A small binder has to persuade a protein surface to give up its water. At this site on profilin, an actin-binding protein taken here from the winged insects of Neoptera, that surface mixes strands, helices and loops, with oily side chains close to polar and charged ones. Covering the oily groups is favorable, but any polar group buried along the way needs a new hydrogen-bonding partner.

The target sequence: MSWQDYVDKQLIASRCVTKAAIAGHDGNVWAKSEGFDVSKDEVAKIVAGFENESLLTSGGVTIAGTRYIYLSGTDRIIRAKLGKVGVHCMKTGQDRAVVLRIR

The starting design, a 66-residue minibinder: EEESLEDYELALKLYRIISDIFEKLTRELRRKKNDSGNFILIFRFENPKVFDIAFGLLIAYLEEKQ

Predicted structure:
Amino acid sequence: MSWQDYVDKQLIASRCVTKAAIAGHDGNVWAKSEGFDVSKDEVAKIVAGFENESLLTSGGVTIAGTRYIYLSGTDRIIRAKLGKVGVHCMKTGQDRAVVLRIR
Amino acid sequence: EEESLEDYELALKLYRIISDIFEKLTRELRRKKNDSGNFILIFRFENPKVFDIAFGLLIAYLEEKQ
């Protein structure tokens, strides 16, 4: 299953999310749902925001041209919203303690 | 406003999808050795109750895997 298939055939098809994207920490977007035009600069700021929360508390979280109000974050998850619409960003990191046991 | 069985079932579905993507992506990127397995999932949603439940399960799952 391709990364685009994960977005379209798993995430969007579930009807639990309206838009989804998968990107690298370098800012390159590997897959995105139709019309969810997440840019490299937007991803780069999200990545920086995991390390420096003030970037997001002061400037919000901009995704696909929409600026969401920052709600909270951990080293792995950033939450933001605008009205009833929410966005969550979840990352992995080679320097993080997110450990998936490989069997 | 009220948590329903339907919301909980959707949350479990979302949790399983996200955890499967998370494990497969991490495994594939490490196997290829062209990236350290670093990626970001970005979601936009209009049902915060479902998403809050699913993410609670996902966080607990990741902590259990420690």

Nothing here has been made or tested: structures and binding outcomes alike are computed. Each round makes one or more replacements in the binder and is compared with the working design, the best one so far.

Q: If the R30S variant were made, would it lose grip on the target?

A: No, its predicted grip stays about the same. Neither arginine nor serine makes steady target contact from this spot in the binder's second helix, which may be why the change matters so little. The working design keeps R30.

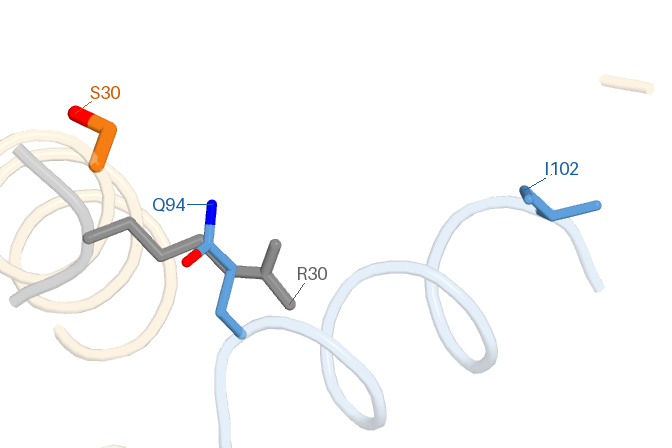
R30S near target Q94 and I102, with the old side chain in gray, the new one in orange and target residues in blue. Here and below, any dashes link polar atoms that lie close in one sampled model; the text counts only contacts that most of the models share.

Q: For binding to the target, is A54L an upgrade or a downgrade?

A: A predicted upgrade. Alanine in the third helix has no steady partner, whereas the longer leucine reaches target H88. The pose also shifts, bringing binder F51 against target L71, so the benefit may come from the extra nonpolar contact or the new seating. A54L joins the working design.

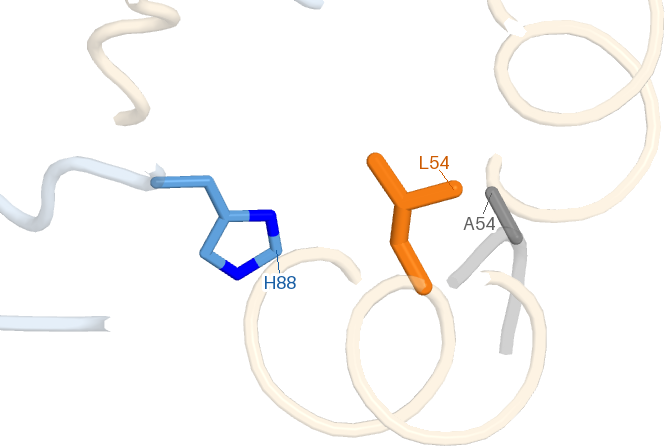
A54L with target H88.

Q: Would F22M+I42L+L62Q be a gain or a loss for binding?

A: A predicted loss. In the first helix, M22 still meets target M90 and T92. On the binder's strand, L42 keeps target F36 and I63 but leaves C89. In the third helix, polar Q62 trades contact with target I77 and M90 for hydrogen bonds to T74 and D75. Uncovering oily surface could be costly, but the replacements can't be judged separately. None is kept.

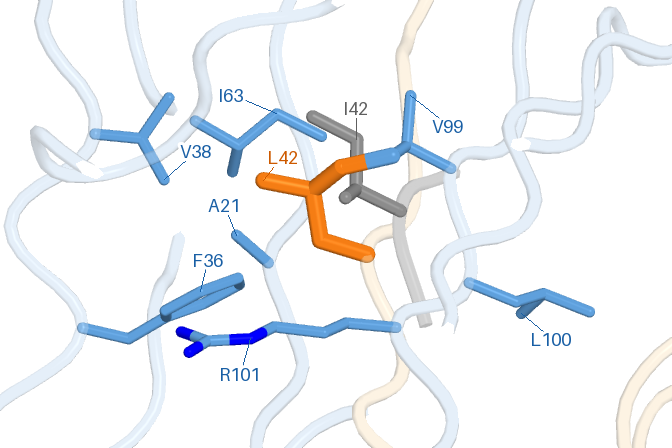
I42L among target A21, F36, V38, I63 and V99.

Q: True or false: E46K would boost the binder's affinity.

A: False; predicted affinity goes down. In the loop after the strand, lysine touches target T18 just as glutamate does, while binder F51 loses its hold on target K81 and its backbone hydrogen bond to H88. Reversing the charge may be unwelcome near the target's lysines. E46 stays.

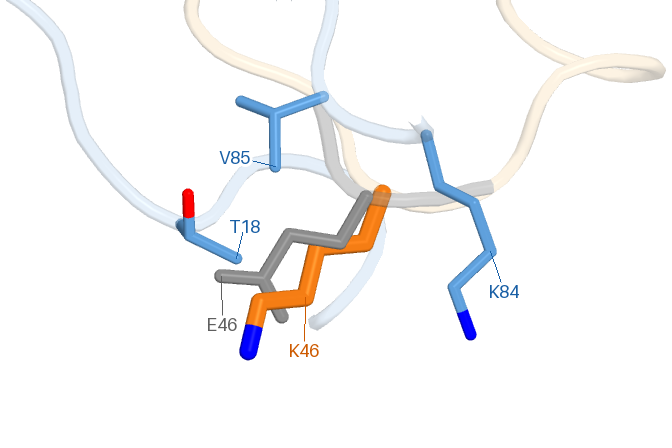
E46K beside target T18, K84 and V85.

Q: Would the E46R variant lose grip on the target?

A: Yes, its grip is expected to loosen. Arginine retains target T18 and adds contact and backbone pairing with R103, so the contacts alone don't explain the drop. With lysine also faring worse, positive charge looks unsuitable here. E46 stays again.

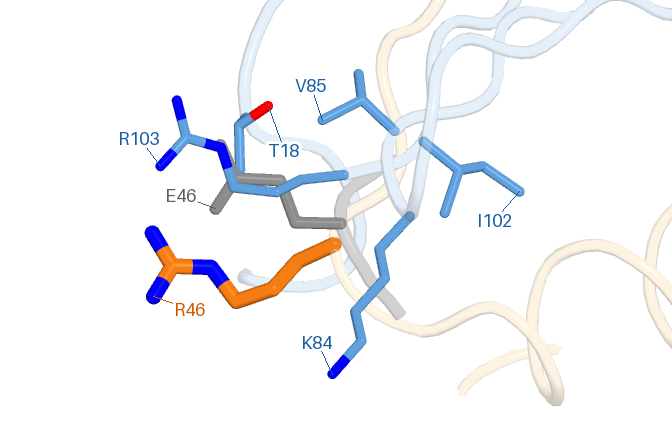
E46R with target T18, K84, V85 and R103.

Q: Is S36G+F39L+R44Q an upgrade or a downgrade for binding?

A: A downgrade, as modelled. Loop position 36 has no steady partner either way. On the strand, L39 keeps target I22 and W30 but no longer lies against T92. Q44 loses arginine's side-chain hydrogen bond to target T18 and its contact with F36 and V87, picking up R101 instead. Either shortened strand residue could be responsible, and the set is dropped.

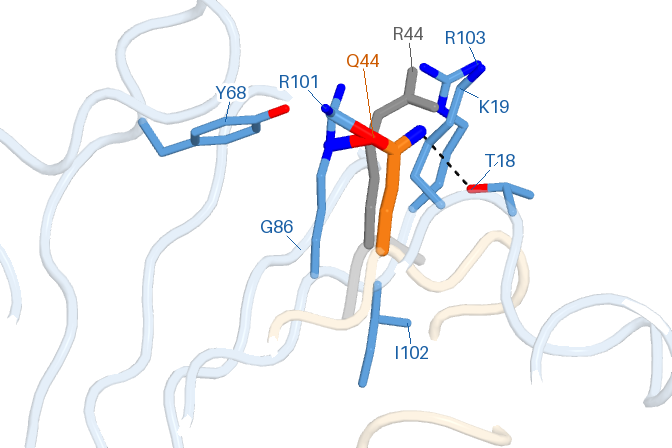
R44Q with target T18, K19 and R101.

Q: Would L41N be a gain or a loss for binding?

A: A predicted loss, and the variant's placement on the target is too uncertain to interpret. The original leucine sits mid-strand against target I22 and M90, pairing backbones with the latter. Asparagine's polar amide is probably a poor match for such oily neighbors. L41 remains.

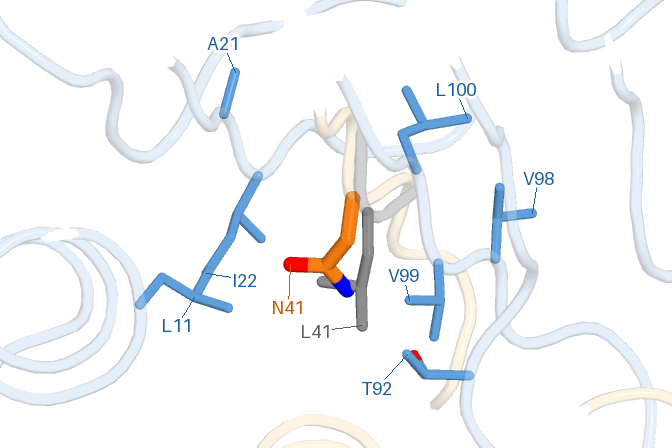
L41N with target L11, A21, I22 and T92.

Q: True or false: F22Q would raise affinity for the target.

A: False; computed affinity falls. Phenylalanine spans target M90 and T92, but glutamine reaches only T92. Nonpolar cover for the methionine seems valuable, though the earlier set containing F22M keeps that contact and still fares worse. F22 is retained.

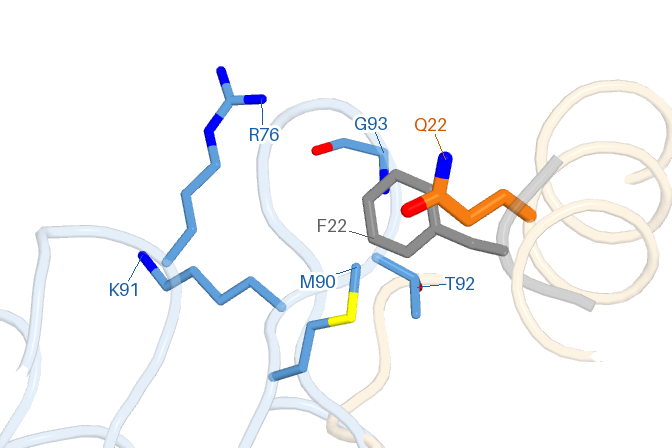
F22Q near target M90, K91 and T92.

Q: If K24R+F45W+Y61R were made, would the binder lose grip?

A: Yes, the predicted grip loosens. R24, in the second helix, meets target Y6 as lysine does. At the strand's end, bulky W45 moves from target V17 and H88 to G86 and V87. In the third helix, R61 gives up tyrosine's contact with target M90. Lost nonpolar contact is a plausible cause, though no single replacement can be blamed. The working design is unchanged.

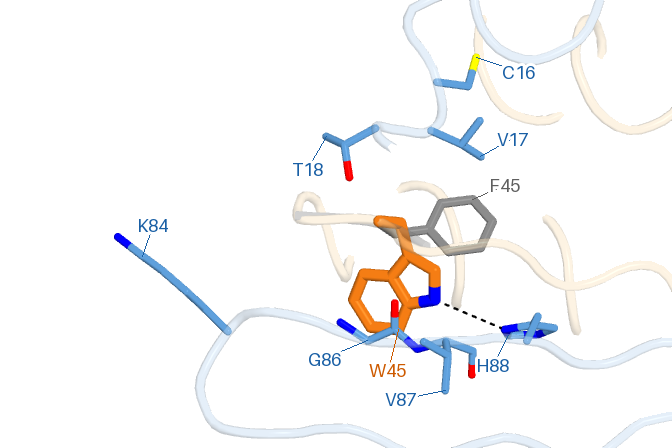
F45W among target V17, G86, V87 and H88.

Q: For binding, is R44H an upgrade or a downgrade?

A: A predicted downgrade. Arginine hydrogen-bonds to target T18, and its backbone pairs with T18 and K19. Histidine loses these links and bonds instead to target Y68 and R101. Glutamine also drifts toward R101 in its combined round, suggesting that arginine's long reach helps seat this end of the strand. R44 stays.

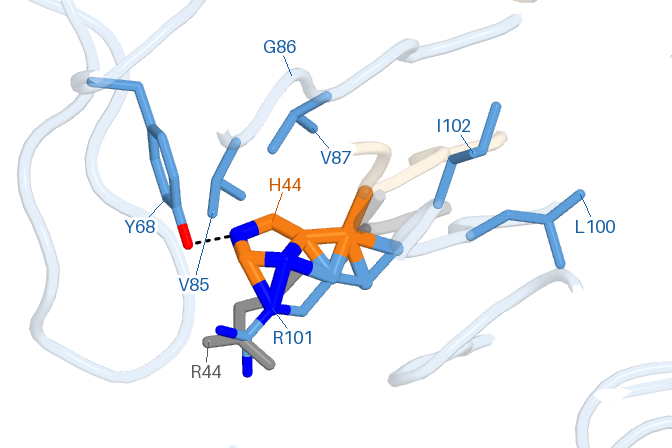
R44H with target Y68, V85, V87 and R101.

Q: Would F55V be a gain or a loss for binding?

A: A loss, by prediction. From the third helix, phenylalanine covers target I77, I78, R79 and H88, while valine touches only H88. The short side chain apparently cannot bridge this patch, so F55 is kept.

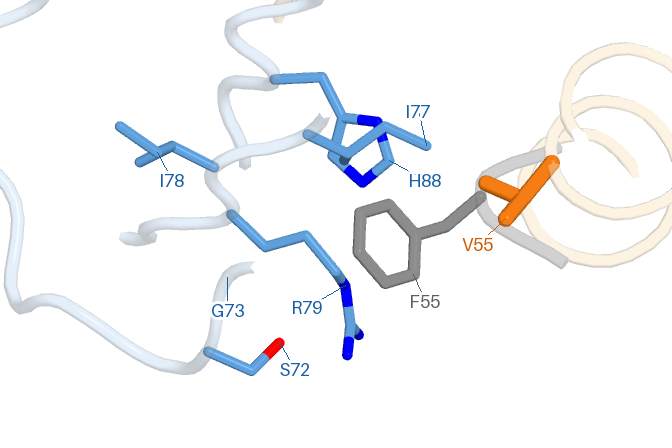
F55V facing target I77, I78, R79 and H88.

Q: True or false: K24W would boost affinity.

A: False; modelled affinity goes down, and no reliable bound arrangement emerges. Lysine rests against target Y6, and a rigid tryptophan may be hard to accommodate there, but without a trustworthy structure that is a guess. The replacement is set aside.

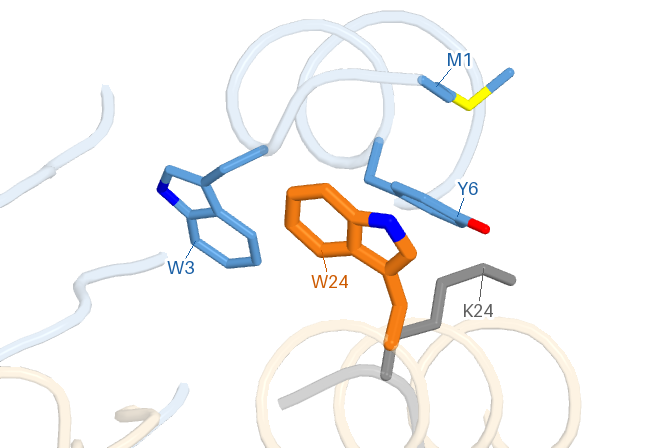
K24W near target M1, W3 and Y6.

Q: Would the K24P+I40V+F45L variant lose grip on the target?

A: No, its grip is predicted to tighten. P24 has no steady target contact, but binder D20 now hydrogen-bonds to target Y6, T26 leans on that ring, and R30 bonds to the backbone of target M1. Proline restricts the backbone and may reshape this corner.

On the strand, V40 exchanges target I46 and V47 for A23, F50, C89 and K91. L45 keeps target V17 and swaps H88 for C16. Binder L54 also leaves target H88. The credit belongs to the set, and all three replacements enter the working design.

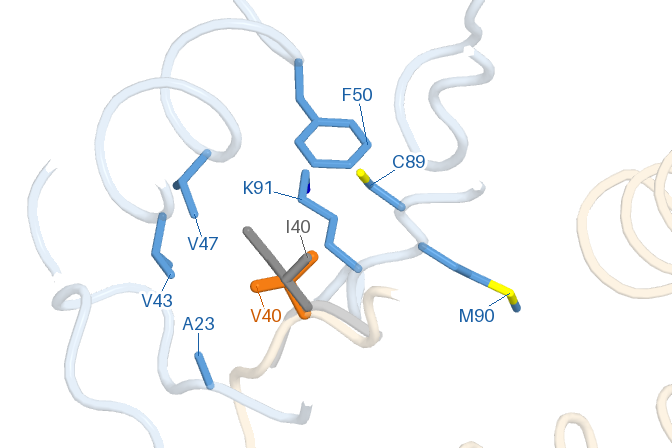
I40V among target A23, F50, C89 and K91.

Q: Is I21M an upgrade or a downgrade for binding?

A: A large predicted downgrade. Methionine keeps this first-helix position against target Y6 and adds L11, but binder D20 and T26 both lose Y6. The longer side chain may upset their arrangement around the tyrosine. I21 stays.

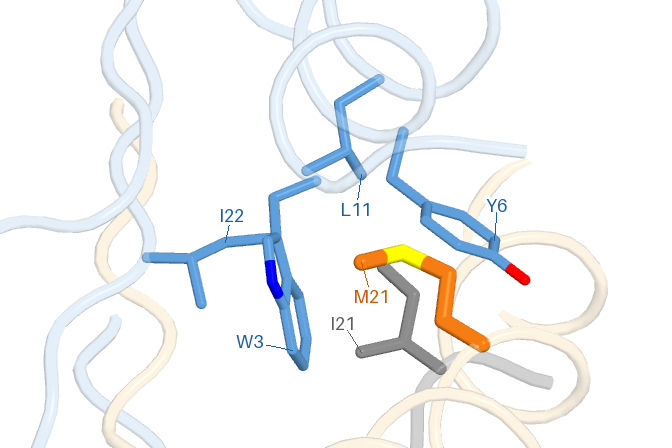
I21M with target W3, Y6 and L11.

Q: Would N38A be a gain or a loss for binding?

A: A large loss, as computed. In the loop before the strand, alanine preserves contact and backbone pairing with target H25 but cannot supply asparagine's hydrogen bond to T92. Binder D20, T26 and R30 also lose links to target Y6 and M1. A hydrogen-bonding side chain may help steady this region. The alanine is not kept.

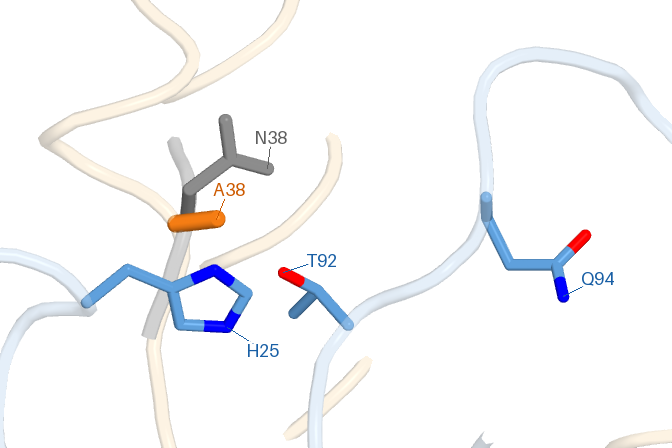
N38A beside target H25, T92 and Q94.

Q: True or false: N38R would boost affinity.

A: True, predicted affinity goes up. Arginine also forgoes the bond to target T92, but makes one to H25 while preserving the backbone pairing. Binder F51 regains its backbone bond to target H88 too. It seems that a polar anchor matters here more than T92 in particular. N38R joins the working design.

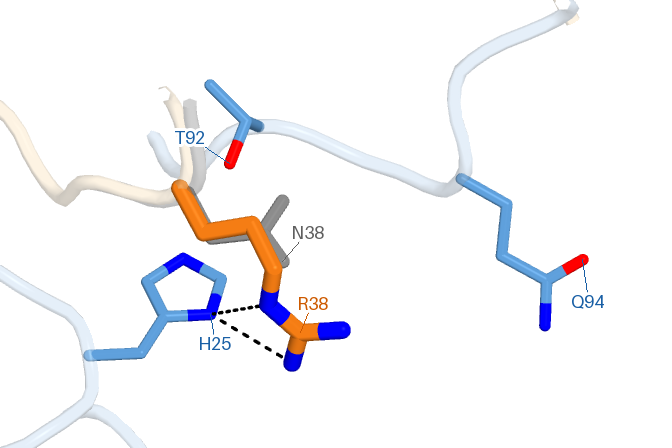
N38R beside target H25, T92 and Q94.

Q: If I21V+L58I+L62F were made, would the binder lose grip?

A: Yes, its predicted grip loosens sharply. V21 still meets target Y6, but binder D20 and T26 let go of it, as they do with methionine at 21. In the third helix, I58 keeps target I77 and M90, while F62 keeps I77 and loses R76 and M90. The disturbance around Y6 is suspicious, though no cause is isolated. The set is dropped.

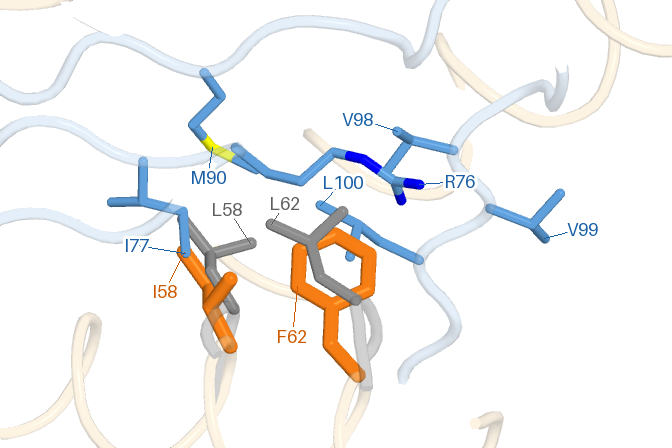
L62F and L58I facing target R76, I77 and M90.

Q: For binding, is G37A an upgrade or a downgrade?

A: A steep predicted downgrade. Both residues only graze target W30 and T92, so direct contacts don't explain it. Farther off, binder T26, R27 and R30 lose links to target Y6, T92 and M1, respectively. Glycine can adopt backbone angles that strain alanine, and this loop may need them. G37 stays.

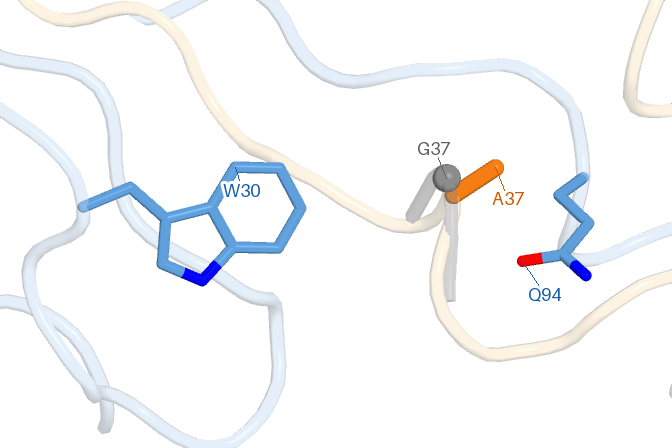
G37A near target W30 and Q94.

Q: Would F43V+F55H+L62F be a gain or a loss for binding?

A: Neither one; predicted binding is about level. On the strand, V43 keeps target V17 and H88 and trades A20 for L11 and M90. H55 leaves target I77 but, unlike valine at this position, still reaches R79, now with a hydrogen bond. F62 this time retains target R76, I77 and M90. Gains and losses may cancel, and the working design stands.

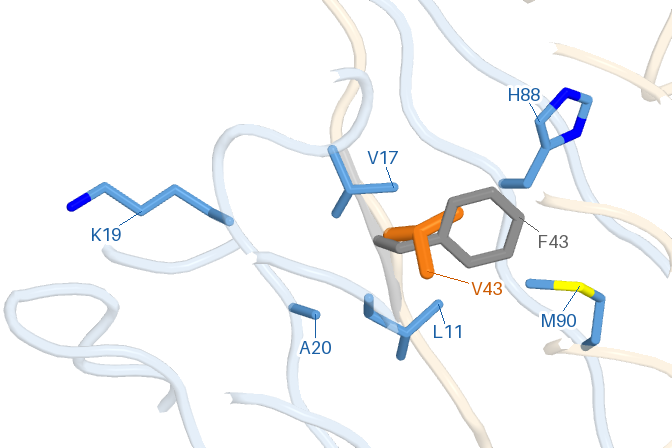
F43V among target L11, V17, A20, H88 and M90.

The best design overall carries K24P+N38R+I40V+F45L+A54L. It is predicted to bind far better than the start, with a confidently modelled interface.

Its sequence: EEESLEDYELALKLYRIISDIFEPLTRELRRKKNDSGRFVLIFRLENPKVFDILFGLLIAYLEEKQ

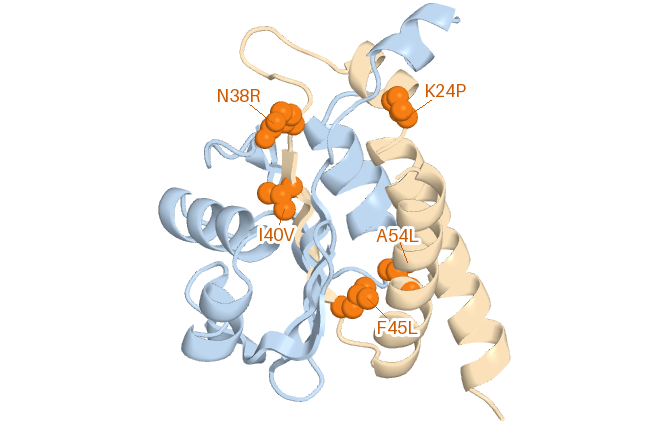
The final complex, with the target in pale blue, the binder in pale orange and side chains that differ from the start as orange spheres.

So what does this profilin want? The predictions favor a binder strand, positions 39 to 45, that pairs backbones with the target on both sides. Its side chains are mostly nonpolar: F39 against target W30, L41 against I22, and I42 against F36 and I63. V40 and L45 are favored as part of a set with P24. The strand's polar exception is R44, hydrogen-bonded to target T18. In the flanking loops, the predictions favor glycine at 37, arginine at 38 to engage target H25, and glutamate over a positive residue at 46.

From the helices, they favor nonpolar cover for target M90 and I77, supplied by binder F22, L58, Y61 and L62, and a ring at 55 that reaches target R79 and H88. Leucine beats alanine at 54, although its own target contact does not last. Isoleucine is preferred at 21, where it joins binder D20 and T26 around target Y6.

The replacements to avoid, on these predictions, are polar amides at 22 or 41, tryptophan at 24, histidine at 44 and valine at 55, and above all methionine at 21 or alanine at 37 or 38.